The starting design is an antibody Fv, a pair of heavy-chain and light-chain variable domains, modeled against a bacterial YhcH/YjgK/YiaL family protein. It sits across a patch of strands and loops on the target.

Target: MIIDTLANMELYKDFNEKIYKGLTFLKETDVATLPVGRYDIDGDAVFALVQEYETKPLDECRWEAHYKYTDIQYVVQGAEQMGYTNIAGTTKTEDRPADDVYFLVAVGDLLQVKEGFFAVFTPEDAHMPGIAIEEPKPIKKVVIKVAL

Starting design: VH: EVQLQQSGPELVQPGASVKISCKTSGYTFTSDDIHWVKQSHGKSLEWIGGINPFYNFASYKQSFKDKATLTVDKSSSTAYMELNSLTSEDSAVYYCATGDLDYWGQGTLVTVSA VL: DILLTQSPAILSVSPGERVSFSCRASQSVEDNLHWFQQRINGSPRLLIEYASKLASGIPSRFSGSGSGTDFTLTINSVESEDIADYYCQQNYDEPFTFGSGTKLEIK

The two are predicted to dock like this:
Amino acid sequence: MIIDTLANMELYKDFNEKIYKGLTFLKETDVATLPVGRYDIDGDAVFALVQEYETKPLDECRWEAHYKYTDIQYVVQGAEQMGYTNIAGTTKTEDRPADDVYFLVAVGDLLQVKEGFFAVFTPEDAHMPGIAIEEPKPIKKVVIKVAL
Amino acid sequence: EVQLQQSGPELVQPGASVKISCKTSGYTFTSDDIHWVKQSHGKSLEWIGGINPFYNFASYKQSFKDKATLTVDKSSSTAYMELNSLTSEDSAVYYCATGDLDYWGQGTLVTVSA
Amino acid sequence: DILLTQSPAILSVSPGERVSFSCRASQSVEDNLHWFQQRINGSPRLLIEYASKLASGIPSRFSGSGSGTDFTLTINSVESEDIADYYCQQNYDEPFTFGSGTKLEIK
């Protein structure tokens, strides 16, 4: 798991080529103006999902993990908390393989991710996105899906 | 108790559109998907598509991409399916269901007059 | 698309008999295969999820088994209220698909 500001993206240039390609898209594209939807960066190997939603109380959020993709979750406007723990010691409760997602019972830490920051979650990282800091508020987020 | 209440039966002319509602209660609307399923008389069930109310993202079976439009109204905890350009082949019972298909609406009969 | 083939189309049994419903997938769906009951004029009702997990509120006479491509729903001792159509469904890959169904009749 990584949390950093997009301004530090050059630290990751040699870390993973596809992750850096995703960060480059976030840097070079005015994502604040993109409509909600999917945007291909490198076909199914790297693509973006532009999302807009209201954050919700912790007790309405769900722990999830992915099989095939690493997430780069970048906050464009607003802020949310994201839960994090390693998948070791978690228990799968629902499986939705068509969406590359499964849901978990897990205990972990809450991390605040604000505008201009990104978090990287690999298939080893259970995460709980969309958590309101206090009350529910609008957020714009881009999720870059990076194939293993 | 989780409940999905659908709008009543529709009798419509060919070429028209219809919008079916699915009002949910007994759970947090944004914490699960809503799926839509077609059942023609005497036939099996056919998945139309699903919508995530939290991310407002819909996916469709290819044959329904130009036929159906899925939407949500979070303020009323209601999902909608609009069917356009109706033909007699669209006459069916249409169901909404939660993301695990564990709770279903009562069904909405759509009859397209010949 | 993943084809689900149910057999037989009709089962006719006496009360108290054990009955089994077959569902075969055209490719592996792992355990992402679910069973539904639909009584006349009713909505589908989830019986078994993930091949073998009994859904909430479903009587223990219902059970499911299998994985990959071959799945079985079993009613250990059929009751008159079990007269219905039975469907298998997969959510392993889009589009999600249902089998053609097996009608259970009671003699």

Residues are numbered sequentially along each chain, not by an antibody scheme. The heavy-chain loops CDR-H1 and CDR-H2 cover target Gln51, Tyr53, Lys56 and Glu60. Both chains meet the target's stretch from Glu94 to Asp99, mostly acidic apart from Arg96 and the nonpolar Pro97 and Ala98. All structures and binding effects here are computed, and none has been tested in the lab.

## Candidate 1: heavy-chain 55

The first mutation is heavy-chain tyrosine 55 to lysine, replacing a CDR-H2 ring that rests against target Gln51 and Tyr53. It is predicted to weaken binding. Lysine still reaches Gln51 but loses Tyr53, perhaps because a thin, flexible chain covers less surface.

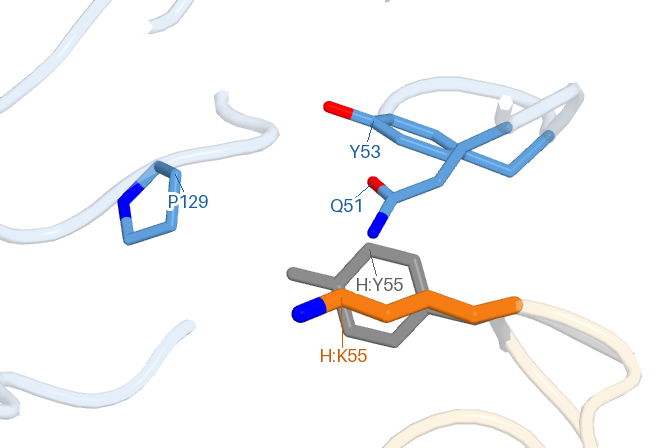
Heavy-chain tyrosine 55 (gray) to lysine (orange), with target Gln51, Tyr53 and Pro129 in blue. Only one of the repeated predictions is pictured each time, with dashes for its possible hydrogen bonds; the text goes by what most predictions agree on, which may be fewer bonds.

## Candidate 2: light-chain 50

Light-chain Tyr50, in CDR-L2, lies against target Asp95 and hydrogen bonds to its backbone. Mutating tyrosine 50 to phenylalanine is expected to reduce affinity sharply. The model no longer places the antibody reliably. Only the hydroxyl is gone, suggesting that its hydrogen bond matters.

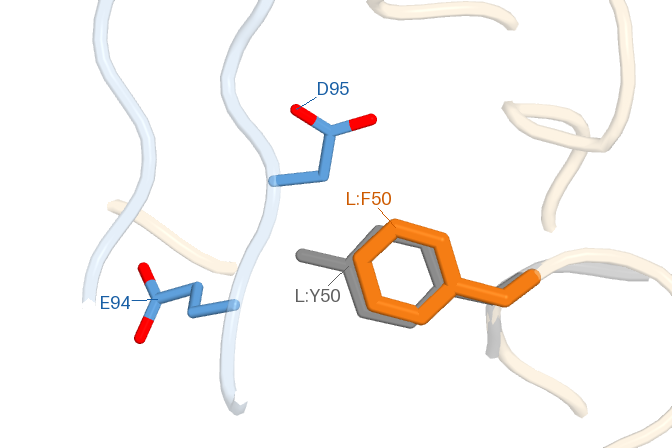
Light-chain tyrosine 50 to phenylalanine, beside target Glu94 and Asp95.

## Candidate 3: heavy-chain 32

Heavy-chain aspartate 32 to asparagine neutralizes a CDR-H1 residue that forms a salt bridge with target Arg96. The change is predicted to weaken binding. A hydrogen bond replaces the bridge, and heavy-chain Asp100 loses its own bridge to Arg96. The arginine seems to prefer a charged partner here.

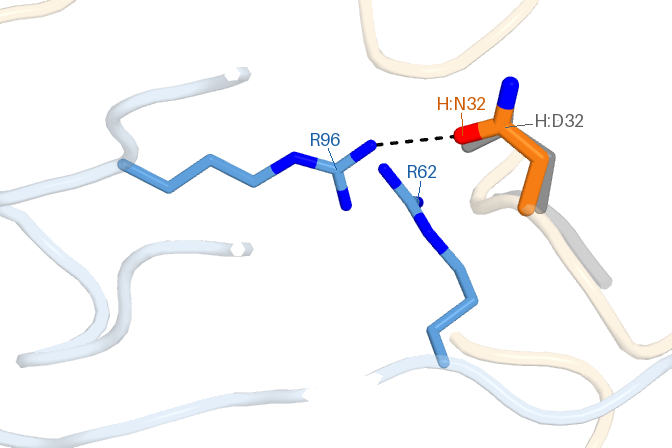
Heavy-chain aspartate 32 to asparagine, near target Arg62 and Arg96.

## Candidate 4: heavy-chain 55

Heavy-chain tyrosine 55 to phenylalanine keeps a ring at the spot facing target Gln51 and Tyr53. This is predicted to weaken binding greatly, and the pose becomes uncertain. The starting model shows no hydrogen bond from that hydroxyl to the target, so the contacts leave the loss unexplained.

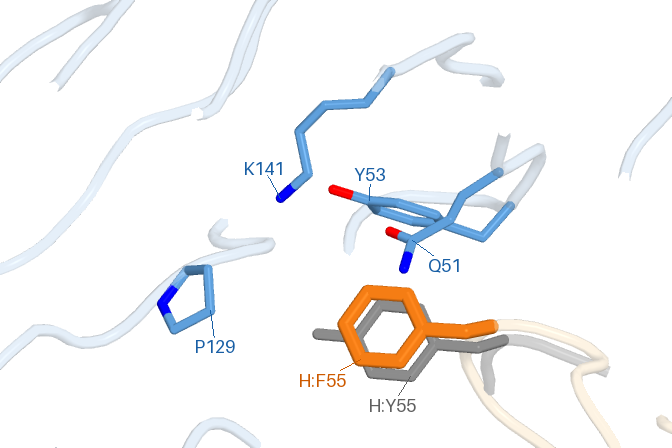
Heavy-chain tyrosine 55 to phenylalanine, with target Gln51, Tyr53, Pro129 and Lys141.

## Candidate 5: light-chain 50 and 91

This candidate combines light-chain tyrosine 50 to valine with asparagine 91 to glycine. Tyr50 bonds to the backbone of target Asp95, while Asn91, in CDR-L3, only grazes target Asp95, Pro97 and Ala98. The pair is expected to reduce affinity substantially. No dependable pose emerges. Valine cannot supply the tyrosine's hydrogen bond and glycine may loosen the loop, but their effects cannot be separated.

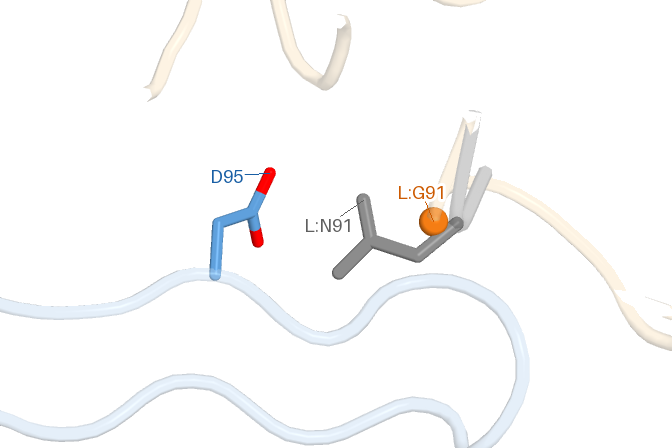
Light-chain asparagine 91 to glycine near target Asp95, with the variant laid onto the earlier design's pose.

## Candidate 6: heavy-chain 55

Heavy-chain tyrosine 55 to tryptophan offers a larger ring to target Gln51 and Tyr53. It is predicted to weaken binding severely. Tryptophan keeps both contacts and adds target Pro129, so lost contact is not the explanation. The site may need tyrosine's particular shape and polar tip.

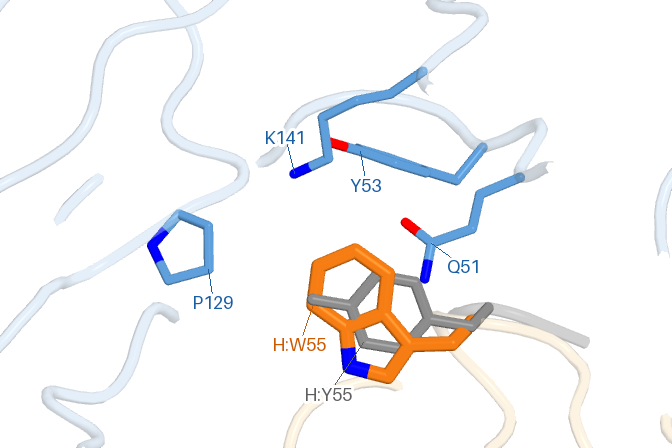
Heavy-chain tryptophan in place of tyrosine 55, among target Gln51, Tyr53, Pro129 and Lys141.

## Candidate 7: heavy-chain 54 and light-chain 93

Heavy-chain phenylalanine 54 to isoleucine comes with light-chain aspartate 93 to methionine. Phe54 leans on target Tyr53 and Lys56, whereas Asp93 just brushes target Ala98. Together they are expected to reduce affinity steeply, leaving the placement unresolved. Losing the flat ring is a plausible cause, though neither mutation is tried alone.

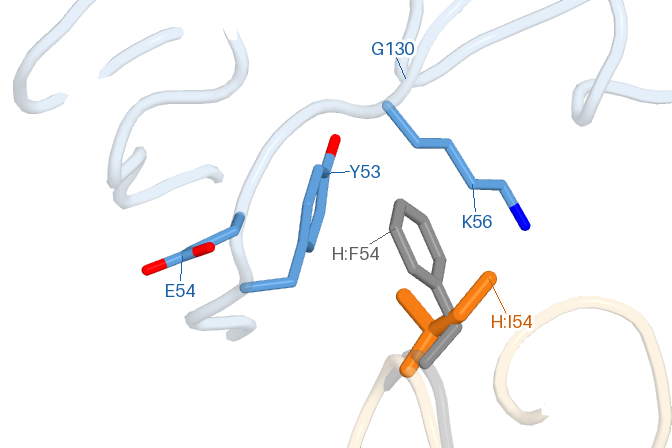
Heavy-chain phenylalanine 54 to isoleucine, overlaid on the earlier design's pose, with target Tyr53, Glu54, Lys56 and Gly130.

## Candidate 8: heavy-chain 28

Heavy-chain threonine 28 to alanine trims a CDR-H1 side chain that touches target Glu60. The mutation is predicted to strengthen binding, and this candidate replaces the starting design as the running best. Alanine keeps the Glu60 contact, and heavy-chain Phe54 now also reaches target Gly130. The smaller residue may let the loops settle closer.

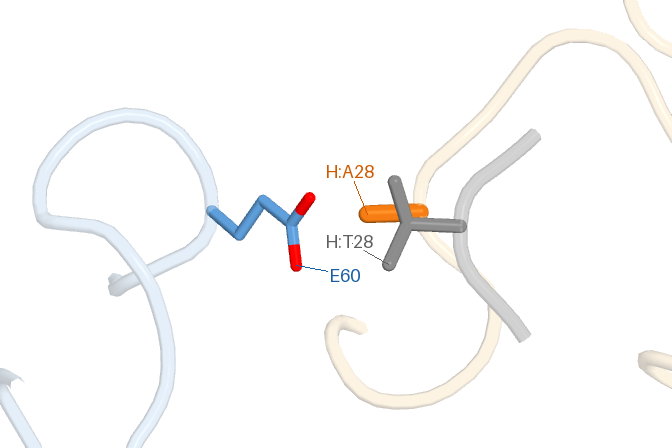
Heavy-chain threonine 28 to alanine, next to target Glu60.

## Candidate 9: heavy-chain 31

Heavy-chain Ser31 makes a backbone hydrogen bond to target Arg62. Changing serine 31 to aspartate is expected to reduce affinity heavily against the running best. The model cannot settle on a pose. Although an acid might seem to suit Arg62, nearby target Glu60 could repel it.

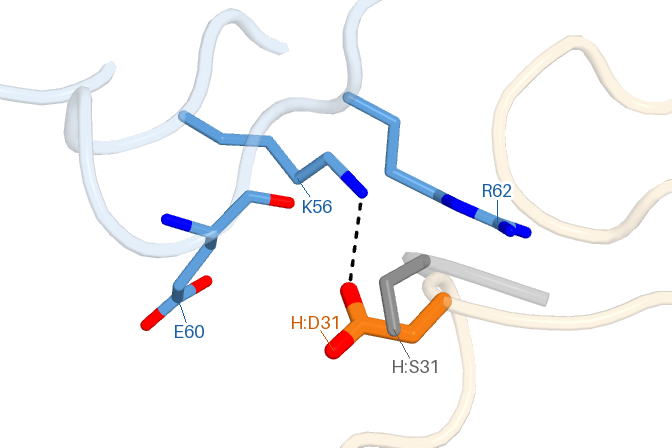
Heavy-chain serine 31 to aspartate, with target Lys56, Glu60 and Arg62.

## Candidate 10: heavy-chain 28 and light-chain 50

Here heavy-chain alanine 28 to proline, beside target Glu60, joins light-chain tyrosine 50 to threonine. In the running best, Tyr50 touches target Glu94 and Asp95 and bonds to the latter's backbone. The combination is predicted to weaken binding greatly.

Proline holds on to Glu60, and heavy-chain Thr30 gains a hydrogen bond to target Lys56. Threonine 50, however, makes no lasting contact, and light-chain Asn32 loses its hydrogen bond to Asp95. The loosened hold on Asp95 is the likelier cause, though proline may contribute.

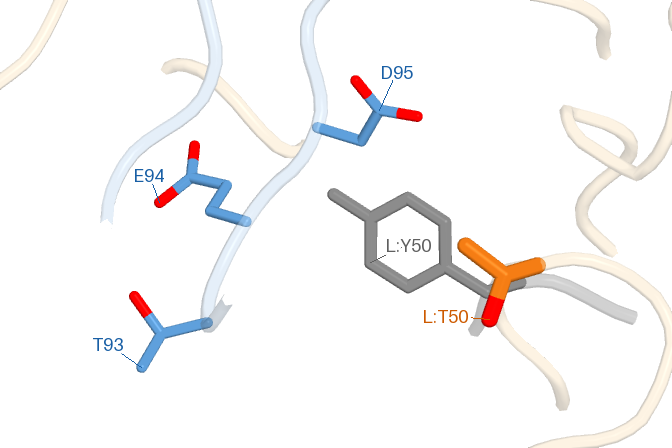
Light-chain tyrosine 50 to threonine, opposite target Thr93, Glu94 and Asp95.

## Candidate 11: heavy-chain 100 and light-chain 94

The mutations are heavy-chain aspartate 100 to leucine and light-chain glutamate 94 to lysine. Asp100, in CDR-H3, bridges to target Arg96 but sits near the like-charged target Glu94. Light-chain Glu94, in CDR-L3, similarly faces target Asp99. The pair is expected to enhance affinity, and both join the running best.

Leucine nestles against target Glu94, while lysine touches target Ala98 and forms a salt bridge with Asp99. Easing repulsion and adding this bridge probably outweighs the lost Arg96 bridge, though each mutation's share is unknown.

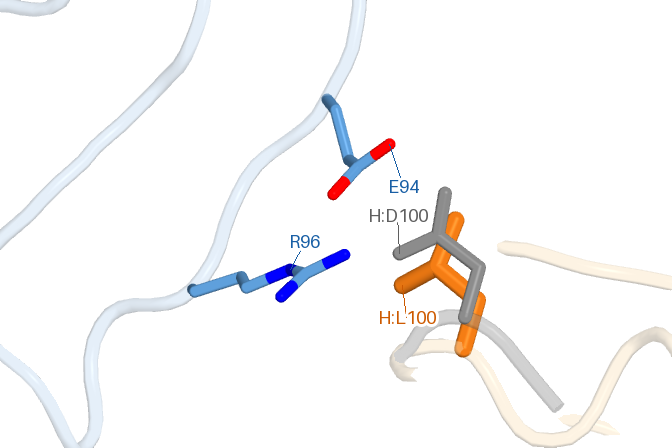
Heavy-chain aspartate 100 to leucine, with target Glu94 and Arg96.

## Candidate 12: heavy-chain 54 and light-chain 92

Heavy-chain phenylalanine 54 to tyrosine is paired with light-chain tyrosine 92 to aspartate. Phe54 contacts target Tyr53, Lys56 and Gly130, while Tyr92 covers target Pro97 and shares a backbone hydrogen bond with Ala98. These changes are predicted to weaken binding.

Tyr54 bonds to the backbone of target Glu54 but loses Gly130, and Asp92 keeps the backbone bond but gives up Pro97. Heavy-chain Ala28 and Thr30 and light-chain Asn32 lose contacts too, suggesting a shift across the interface that the new bond cannot repay.

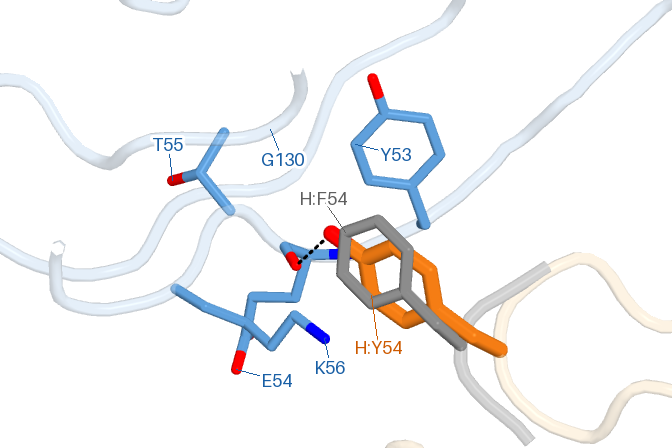
Heavy-chain phenylalanine 54 to tyrosine, with target Tyr53, Glu54, Thr55, Lys56 and Gly130.

## Candidate 13: heavy-chain 31 and 57

This candidate takes heavy-chain serine 31 to tyrosine and phenylalanine 57 to glutamate. Ser31 bonds through its backbone to target Arg62, and Phe57, in CDR-H2, has no consistent partner on the target. The mutations are predicted to strengthen binding, and both are carried forward.

Tyr31 keeps the backbone bond and lays its ring against target Glu60 and Arg62. Glu57 hydrogen bonds to target Gln51, and heavy-chain Asp32 adds a salt bridge to Arg62. Either mutation, or both, could account for the gain.

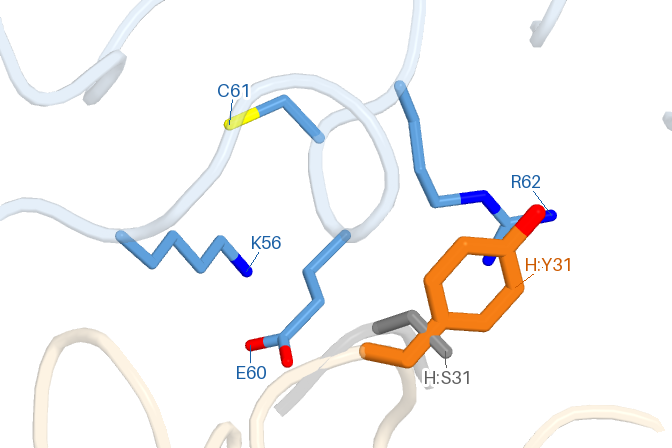
Heavy-chain serine 31 to tyrosine, beside target Lys56, Glu60, Cys61 and Arg62.

## Candidate 14: heavy-chain 31 and 54

Heavy-chain tyrosine 31 to asparagine and phenylalanine 54 to arginine replace the ring at target Glu60 and Arg62 and the ring at target Tyr53, Lys56 and Gly130. Affinity is expected to fall sharply.

Asn31 bonds to Lys56 instead, and Arg54 keeps Tyr53 and Lys56 but brings positive charge close to that lysine. Heavy-chain Ala28 and Thr30 lose their contacts, and Asp32 its Arg62 bridge. Repulsion and lost ring surface may both contribute.

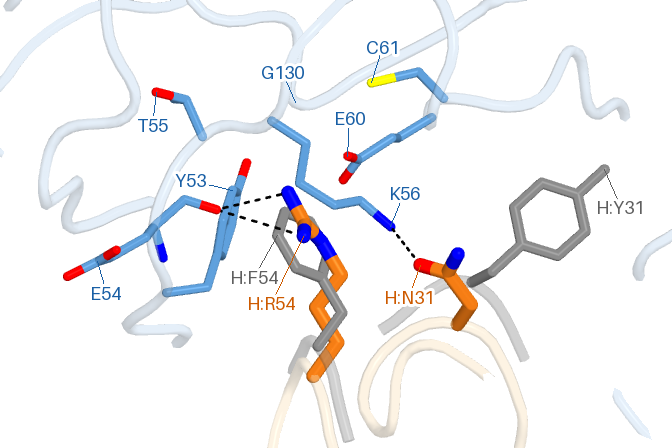
Heavy-chain phenylalanine 54 to arginine and tyrosine 31 to asparagine, with target residues including Tyr53, Lys56, Glu60 and Gly130.

## Candidate 15: heavy-chain 33 and light-chain 50

Heavy-chain aspartate 33 to leucine accompanies light-chain tyrosine 50 to phenylalanine. Asp33 bridges to target Arg96 while lying near the like-charged Asp99, and Tyr50 holds target Asp95. The pair is predicted to weaken binding drastically.

Both new residues merely skim the target, and light-chain Asn32 loses its Asp95 bond. Since the phenylalanine mutation alone fares poorly in candidate 2, leucine's part is unclear.

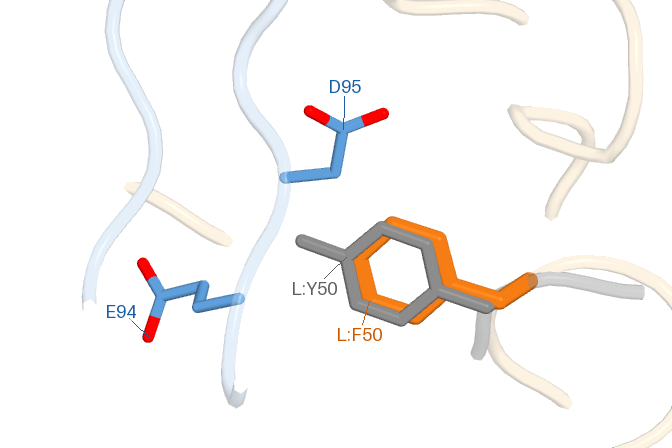
Light-chain phenylalanine replacing tyrosine 50, near target Glu94 and Asp95.

## Candidate 16: heavy-chain 30 and 32

Heavy-chain threonine 30 to glutamine comes with aspartate 32 to histidine. Thr30 makes a backbone hydrogen bond to target Lys56, and Asp32 bridges target Arg62 and Arg96. This is expected to reduce affinity greatly, and no trustworthy pose results. Removing the acid between the arginines is a likely cause, consistent with candidate 3, though glutamine may also matter.

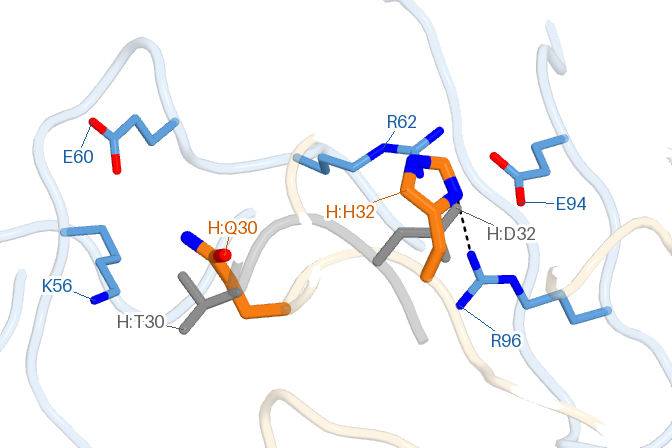
Heavy-chain aspartate 32 to histidine and threonine 30 to glutamine, with target Lys56, Glu60, Arg62, Glu94 and Arg96.

## Candidate 17: light-chain 93

Light-chain aspartate 93 to isoleucine alters a CDR-L3 residue in glancing contact with target Ala98. Predicted binding is essentially unchanged, so the running best keeps aspartate. Isoleucine makes equally little contact, which probably explains the tolerance.

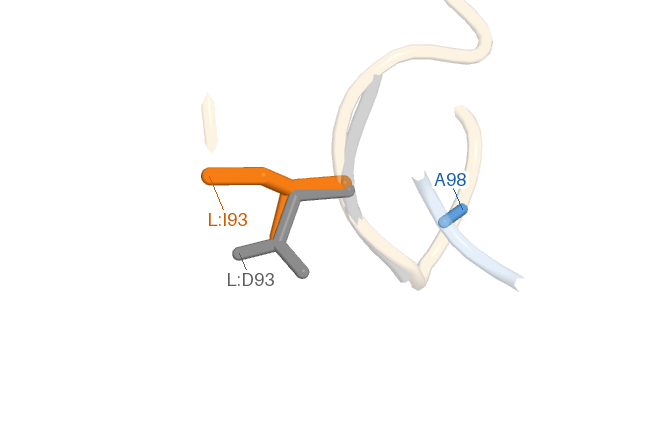
Light-chain aspartate 93 to isoleucine, near target Ala98.

## What this target wants

The overall best is candidate 13, predicted to bind far more strongly than the starting design, with a confidently modeled interface. It carries the new heavy-chain Ala28, Tyr31, Glu57 and Leu100 and light-chain Lys94.

Final design: VH: EVQLQQSGPELVQPGASVKISCKTSGYAFTYDDIHWVKQSHGKSLEWIGGINPFYNEASYKQSFKDKATLTVDKSSSTAYMELNSLTSEDSAVYYCATGLLDYWGQGTLVTVSA VL: DILLTQSPAILSVSPGERVSFSCRASQSVEDNLHWFQQRINGSPRLLIEYASKLASGIPSRFSGSGSGTDFTLTINSVESEDIADYYCQQNYDKPFTFGSGTKLEIK

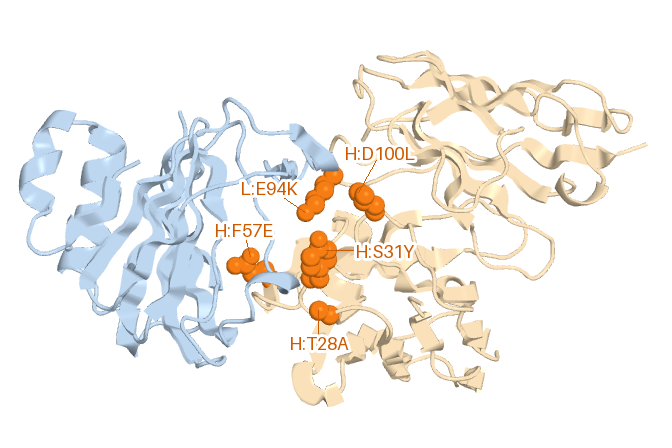
The final complex, with the target pale blue, the antibody pale orange and side chains that differ from the start as orange spheres.

On the heavy-chain side, the predictions favor a small residue at 28 and an acid at 32 for target Arg62 and Arg96, with Asp33 also bridging to Arg96. They favor rings at 31, 54 and 55, specifically tyrosine at 55, and a hydrogen-bonding partner for target Gln51 at 57. Along the target's acidic stretch, they favor light-chain Tyr50 bonding to Asp95, light-chain Tyr92 over Pro97, a positive light-chain 94 facing Asp99 and a nonpolar heavy-chain 100. The evidence for heavy-chain 33, 54, 57 and 100, Tyr31, and light-chain 92 and 94 comes only from paired mutations.

The predictions argue against replacing light-chain Tyr50 or heavy-chain Tyr55, even with similar rings, and against neutralizing heavy-chain Asp32. They also disfavor like charges at close range, such as an acid beside target Glu60 or Asp99, or a base beside target Lys56.